Shaping a nanobody interface against a MaoC-like protein

A surface made largely of loops, with charged side chains lying among prolines and a valine, poses a mixed chemical problem: a binder must cover the nonpolar patches without burying polar groups unpaired. The target here, a MaoC-like domain-containing protein from Diplodia seriata, offers such a site. All structures are models, and every statement about binding rests on calculation instead of experiment.

Target sequence: MFDIRPKHPPDFTHTLVPTPSLLFRYSALTFNAHAIHLDPHYCRTVEGHRNLLFHGPLSFSLLATLLQNNLPPGRRIAQLEYRNLAPLYCDEPVKLCGRKADTSPSNGKSGGKGDKYEVWAETPEGGLAVKGTAYVIAA

Starting nanobody: QVQLAESGGGLVQPGGSLRLSCSASGGLFGITWVGWYRQAPGKQRELVASITLSRGDGTNYADSVKGRFTISRDNVEKRVYLEMNNLKPEDTAVYYCNAYRDGDEYWGQGTQVTVSS

Folding the sequences together gives this model.
Amino acid sequence: MFDIRPKHPPDFTHTLVPTPSLLFRYSALTFNAHAIHLDPHYCRTVEGHRNLLFHGPLSFSLLATLLQNNLPPGRRIAQLEYRNLAPLYCDEPVKLCGRKADTSPSNGKSGGKGDKYEVWAETPEGGLAVKGTAYVIAA
Amino acid sequence: QVQLAESGGGLVQPGGSLRLSCSASGGLFGITWVGWYRQAPGKQRELVASITLSRGDGTNYADSVKGRFTISRDNVEKRVYLEMNNLKPEDTAVYYCNAYRDGDEYWGQGTQVTVSS
Repeated sequence: MFDIRPKHPPDFTHTLVPTPSLLFRYSALTFNAHAIHLDPHYCRTVEGHRNLLFHGPLSFSLLATLLQNNLPPGRRIAQLEYRNLAPLYCDEPVKLCGRKADTSPSNGKSGGKGDKYEVWAETPEGGLAVKGTAYVIAA
Repeated sequence: QVQLAESGGGLVQPGGSLRLSCSASGGLFGITWVGWYRQAPGKQRELVASITLSRGDGTNYADSVKGRFTISRDNVEKRVYLEMNNLKPEDTAVYYCNAYRDGDEYWGQGTQVTVSS
């Protein structure tokens, strides 16, 4: 396994199994025709990956969507930052996760960043593939 | 709707072998990935082996079972197998298969594997 794992259980999750058609559509929409997203033979023989790679920016978009769908009414994402830590693959489950970070007294007081959330994507092994921090404020 | 069923668990001595089977109602159509997870008492569920059923099938194993466990599929019987060799007491757990069809997640009820002298 990877030595980087989530430190806390999620409050909300969504799992998807990316398909080649999803990756093709995303590549088309973003004008990104890199073979790592489109050609499994290239992935295996040139890059040494077992399958097509899931796009980093797509994982960001899906994590943002997961978080937005799990916010109370009248709340919005003000900021979301992320890092890619390990590959995610086509035809395997990608578990998208989020949690409200443990309490900070930043809710409308000094500093005013908003409520802090952690979002991440897990490999099927339970390792961290994407890690992100979000701040959520009144809409 | 898919129903997953595991079979093949049991009691074996250390060094023994078992073969687990996972079947899906309606066969493997529309399933591109199957994982075998295990959960020992007081521990979190962990992935031990997985197989991608798409073109250019791929297998993956946890370090703790690599070289001892083999995951495979049988397209005739429409099953996924986990062949477990050289079993150790730390392999004792309930084993579950996990799969996805049309974006929905499915788990079996589990099959107990006990490795004890």

Numbering is sequential along each chain, without an antibody scheme. Initially, the binder's T32 and S54 meet target D91, W33 lies against target E92, P93 and P124, and Y100 covers target T15, V17 and P93. Framework residues Y37, L47 and N60 engage target P124 and E125. Each variant is made from, and compared with, the working design, the best so far.

The binder replacement G56N, in CDR2, is predicted to be neutral. Neither glycine nor asparagine touches the target steadily, and the loss of the hydrogen bond from binder S54 to target D91 carries no apparent net cost. The working design is unchanged.

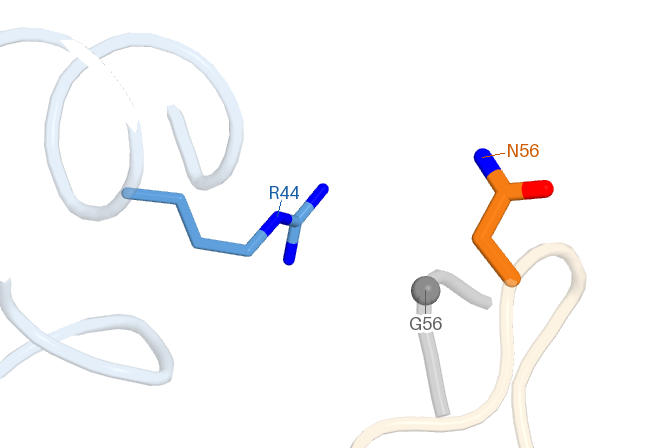
G56N near target R44, with the old side chain in gray, the new one in orange and target residues in blue. Only one of the repeated predictions is pictured each time, with dashes for its possible hydrogen bonds; the discussion ignores those that don't recur across predictions.

With T32S in CDR1 and G103A in CDR3, predicted affinity falls. T32 rests against target D91 and G103 grazes target T15, but the variant cannot be placed reliably on the target. Neither replacement can be blamed individually, and both are dropped.

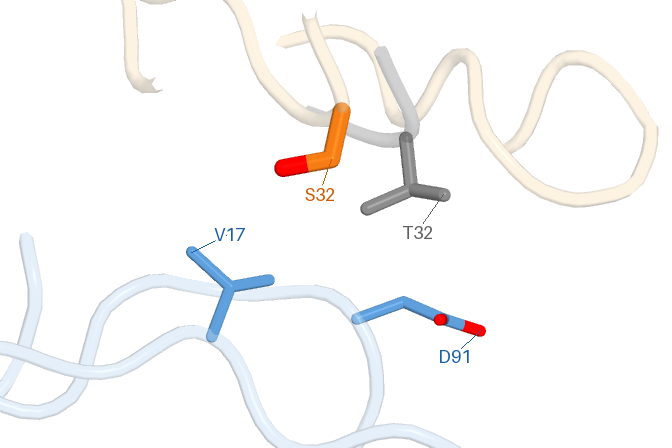
T32S with target V17 and D91.

W33K, in CDR1, is expected to reduce affinity. Tryptophan spreads across target E92, P93 and P124, whereas the lysine variant has no dependable binding geometry. A possible charge pair with the glutamate seems a poor exchange for a broad ring against prolines, and W33 stays.

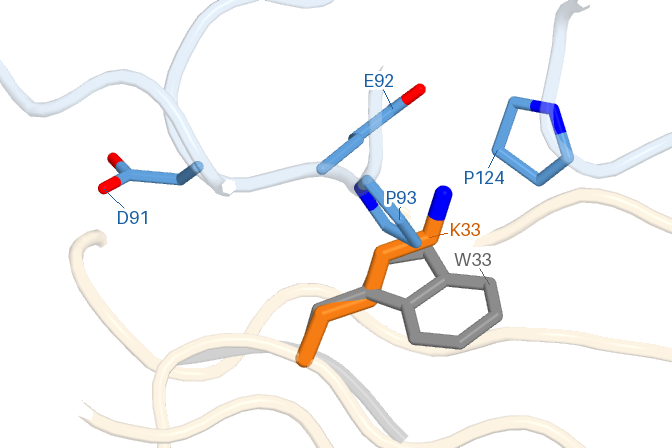
W33K laid onto the earlier design's pose, with target D91, E92, P93 and P124.

Together, T52S in CDR2 and G103D are predicted to boost binding. Both original residues only skim the target. Now S52 hydrogen-bonds to the backbone of target D91, while D103 lies against target L16, hydrogen-bonds to the backbone of V17 and bonds through its own backbone to T15. Pairing these polar groups plausibly outweighs the lost contact between binder T32 and target D91. Both replacements enter the working design.

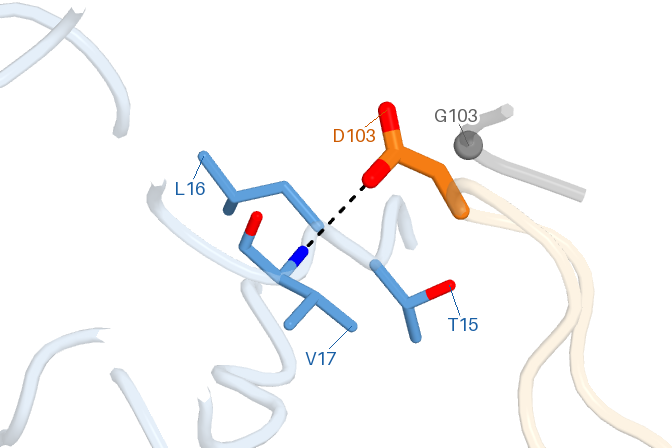
G103D with target T15, L16 and V17.

Predicted affinity falls sharply when R55N, in CDR2, is combined with D103E. R55 lies against target P20 in the working design, and D103 holds the T15 to V17 stretch, but the variant's position is uncertain. The shorter asparagine may miss the proline, or the longer glutamate may overshoot its partner. The pair is discarded.

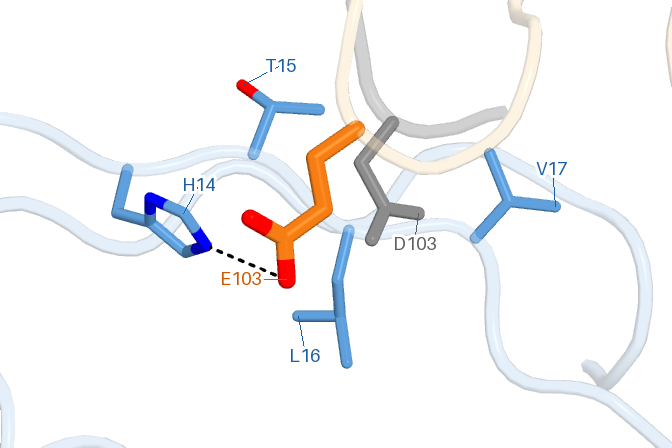
D103E with target H14, T15, L16 and V17.

The reversal D103G is predicted to be deleterious. Glycine has no side chain to offer target L16 or the V17 backbone, and the complex is no longer modelled with confidence. Because binder S52 is still present, this variant shows that the aspartate contributes in its own right. It is retained.

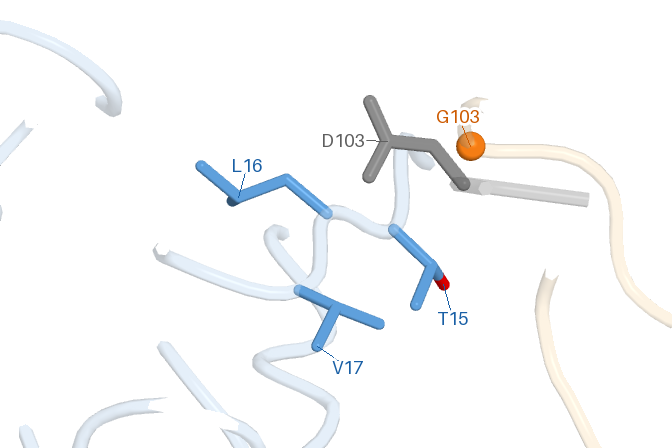
D103G with target T15, L16 and V17.

Next door, D102R is expected to reduce affinity greatly. D102 only brushes target V17, yet the arginine variant finds no convincing placement. Direct contacts do not explain this, although charge reversal or added bulk could disturb CDR3. D102 stays.

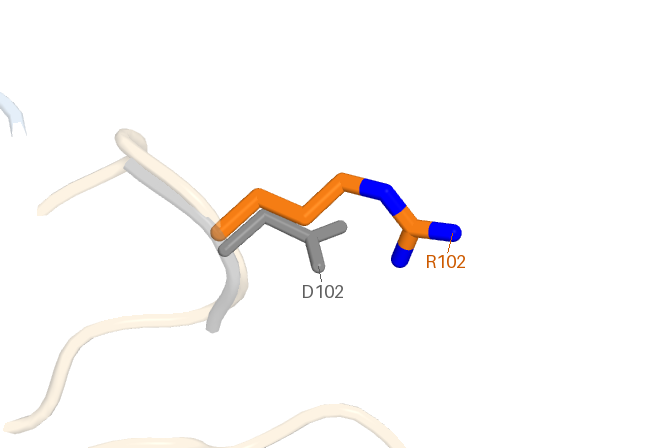
D102R, with no target residue close enough to be drawn.

G58I, in CDR2, is predicted to be beneficial. Glycine makes no lasting contact, while isoleucine reaches target N51 and probably adds buried surface there. The hydrogen bond from binder S54 to target D91 disappears, again suggesting that it is dispensable. I58 joins the working design.

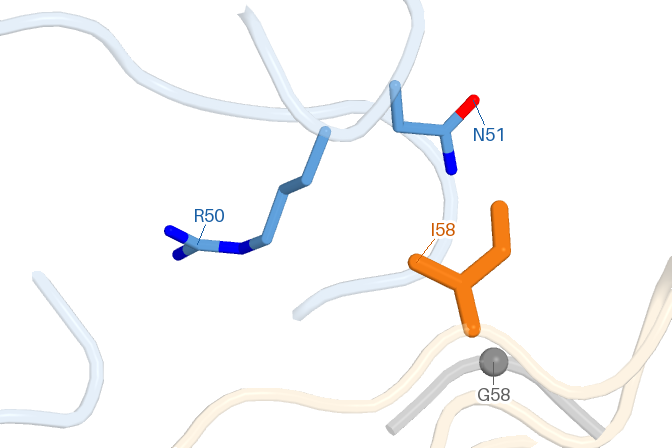
G58I with target R50 and N51.

S52K together with Y100F, in CDR3, is predicted to diminish binding severely. The pair removes both the serine that bonds to the target D91 backbone and the hydroxyl of the ring over target T15, V17 and P93. No trustworthy complex emerges to show which matters, and the variant is set aside.

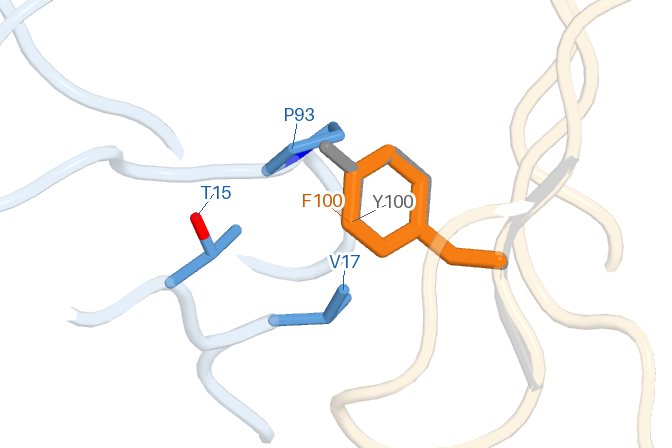
Y100F laid onto the earlier design's pose, with target T15, V17 and P93.

S52I leaves predicted affinity about the same. Isoleucine trades the hydrogen bond to the target D91 backbone for close contact with D91 and E92, and binder R55 also settles against D91. Packing apparently compensates for the bond, but with no gain the working design keeps S52.

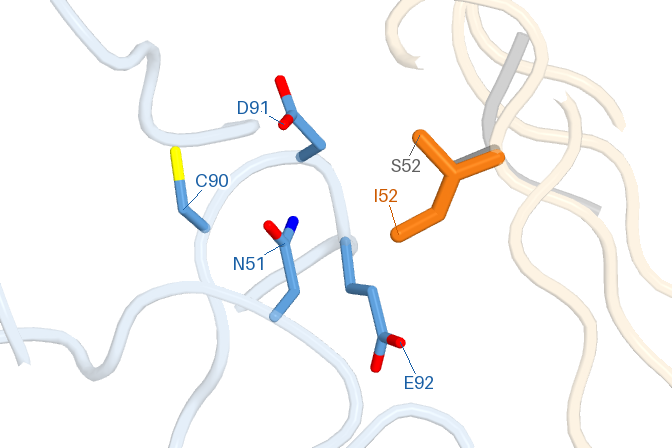
S52I with target N51, C90, D91 and E92.

Y100M is predicted to be neutral. Methionine covers target T15, V17 and P93 just as tyrosine does, suggesting that a long, flexible nonpolar chain can stand in for the ring. Tyrosine remains.

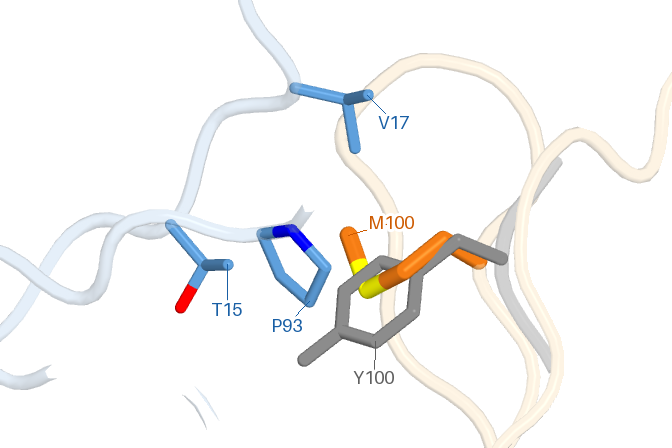
Y100M with target T15, V17 and P93.

With Y100F alone, predicted affinity rises. The ring still covers target T15, V17 and P93, and binder N60 regains a hydrogen bond to target E125 that had lapsed. The hydroxyl seems unnecessary, though the unchanged local contacts do not explain the gain. This result also points to S52K as the likely liability in the earlier pair. F100 is carried forward.

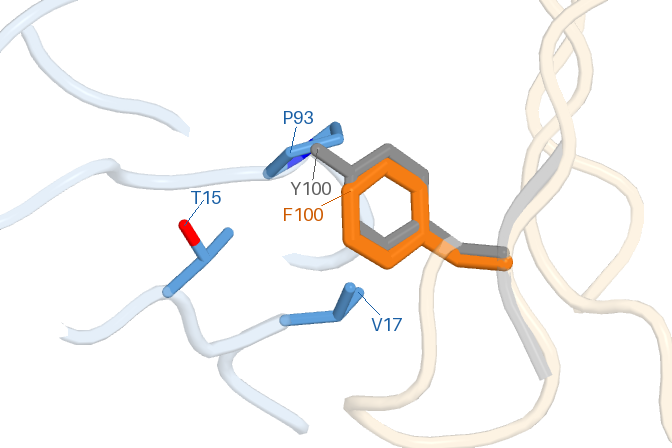
Y100F with target T15, V17 and P93.

T32V is expected to enhance affinity. By this stage threonine only grazes target V17 and D91, whereas valine sits against V17. Exchanging a hydroxyl for a methyl preserves the shape and probably suits this nonpolar neighbor better. Binder N60 also gains a hydrogen bond to target R50, and the working design takes V32.

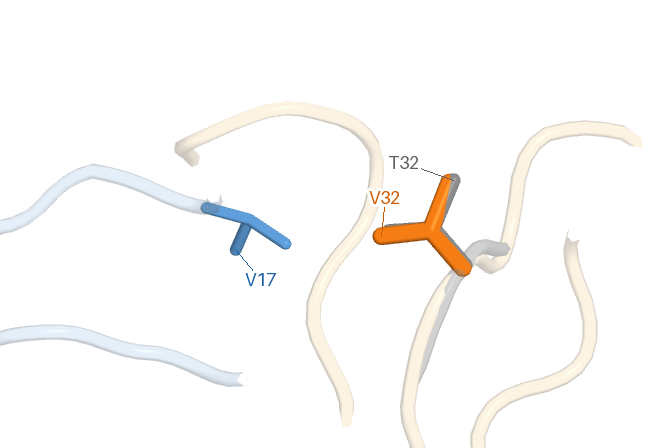
T32V with target V17.

Predicted affinity drops steeply with F100N. Asparagine still touches target V17 and P93 but loses T15, and the bond from binder N60 to target R50 goes too. A short polar amide is probably poor cover for this largely nonpolar patch, so F100 stays.

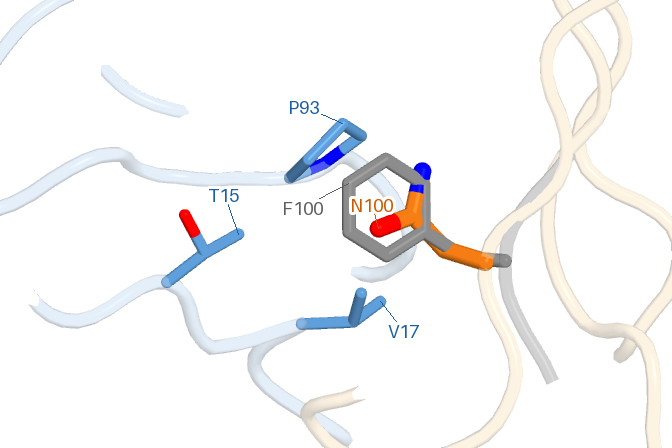
F100N with target T15, V17 and P93.

F100I is predicted to be strongly deleterious. Isoleucine likewise keeps target V17 and P93 but misses T15, which suggests that nonpolar character is insufficient without reach. Binder I58 loses target R50 and N51, and N60 loses its bond to R50. A new salt bridge from binder R55 to target D91 does not compensate, and the variant is dropped.

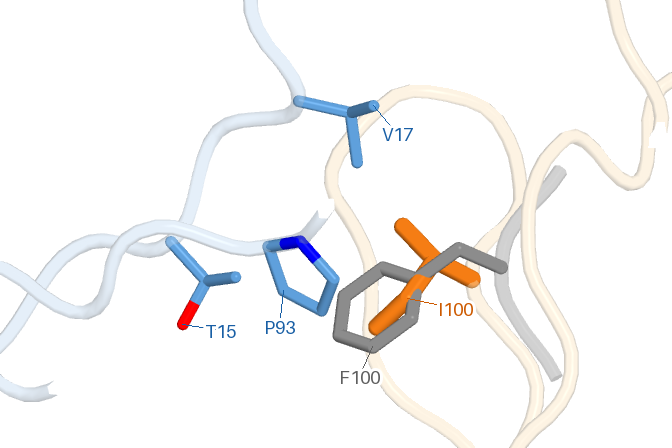
F100I with target T15, V17 and P93.

Combining F100G with D102F is predicted to diminish binding greatly. The ring over target T15, V17 and P93 vanishes, a new one replaces an aspartate that scarcely meets V17, and the binder's placement becomes unreliable. Losing F100 is a plausible cause, but D102F may contribute. Neither is kept.

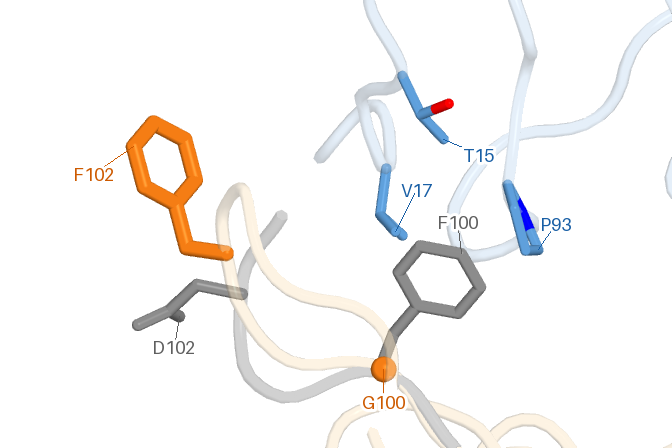
F100G and D102F laid onto the earlier design's pose, with target T15, V17 and P93.

Restoring tyrosine with F100Y leaves predicted affinity essentially unchanged. Both rings cover target T15, V17 and P93. Phenylalanine's earlier advantage may therefore be marginal or depend on the surrounding sequence, which now includes V32. The working design keeps F100.

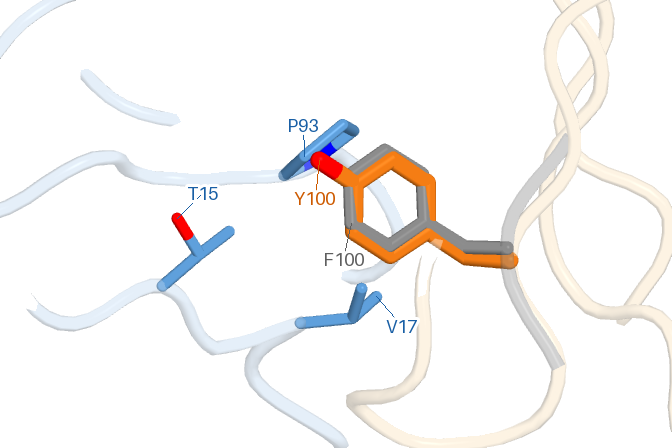
F100Y with target T15, V17 and P93.

W33H is expected to reduce affinity substantially. Histidine retains target E92 and P93 and adds a hydrogen bond to the D91 backbone, while binder S52 moves against D91. However, the smaller ring loses target P124, and the new contacts appear unable to replace tryptophan's breadth. W33 remains.

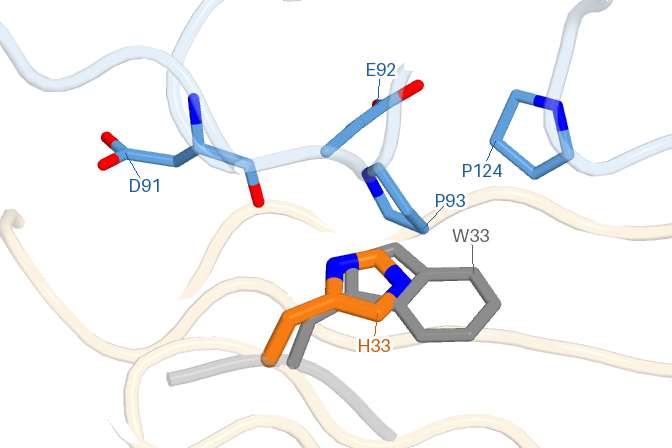
W33H with target D91, E92, P93 and P124.

The best design overall carries T32V, T52S, G58I, Y100F and G103D. Its predicted binding is far better than that of the starting nanobody, and its interface is modelled with confidence.

Final nanobody: QVQLAESGGGLVQPGGSLRLSCSASGGLFGIVWVGWYRQAPGKQRELVASISLSRGDITNYADSVKGRFTISRDNVEKRVYLEMNNLKPEDTAVYYCNAFRDDDEYWGQGTQVTVSS

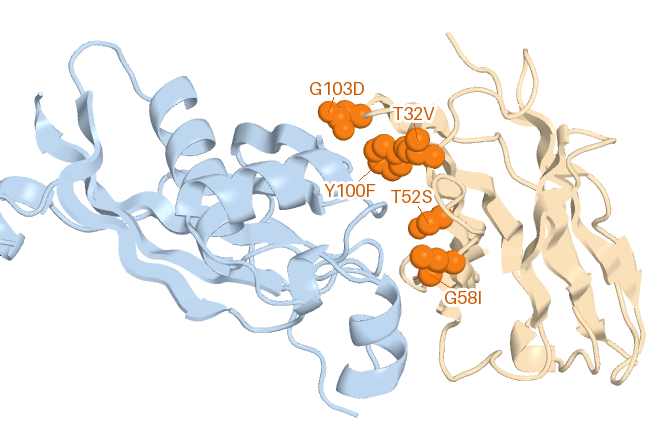
The final complex, with the target in pale blue, the binder in pale orange and the side chains that differ from the start as orange spheres.

Against this target, the predictions favor broad cover of the prolines and valine, bordered by hydrogen bonds to the backbone. Binder position 33 is best served by tryptophan spanning target E92, P93 and P124. Position 100 needs a large, mostly nonpolar side chain that reaches target T15 as well as V17 and P93: phenylalanine, tyrosine or methionine. Valine at 32 adds cover on target V17, isoleucine at 58 lies against R50 and N51, and aspartate at 103 engages L16 and the V17 backbone. Position 52, beside target D91, accepts serine or isoleucine.

In the final model, binder Y37 and L47 hold the target P124 and E125 loop, N60 bonds to R50 and E125, R55 rests on P20, and S54 again bonds to D91, although none of these positions is varied alone. The predictions argue against lysine or histidine at 33, short or β-branched side chains at 100, arginine at 102, glycine at 103 and probably lysine at 52. They also caution against giving up broad contact to gain an isolated hydrogen bond or salt bridge.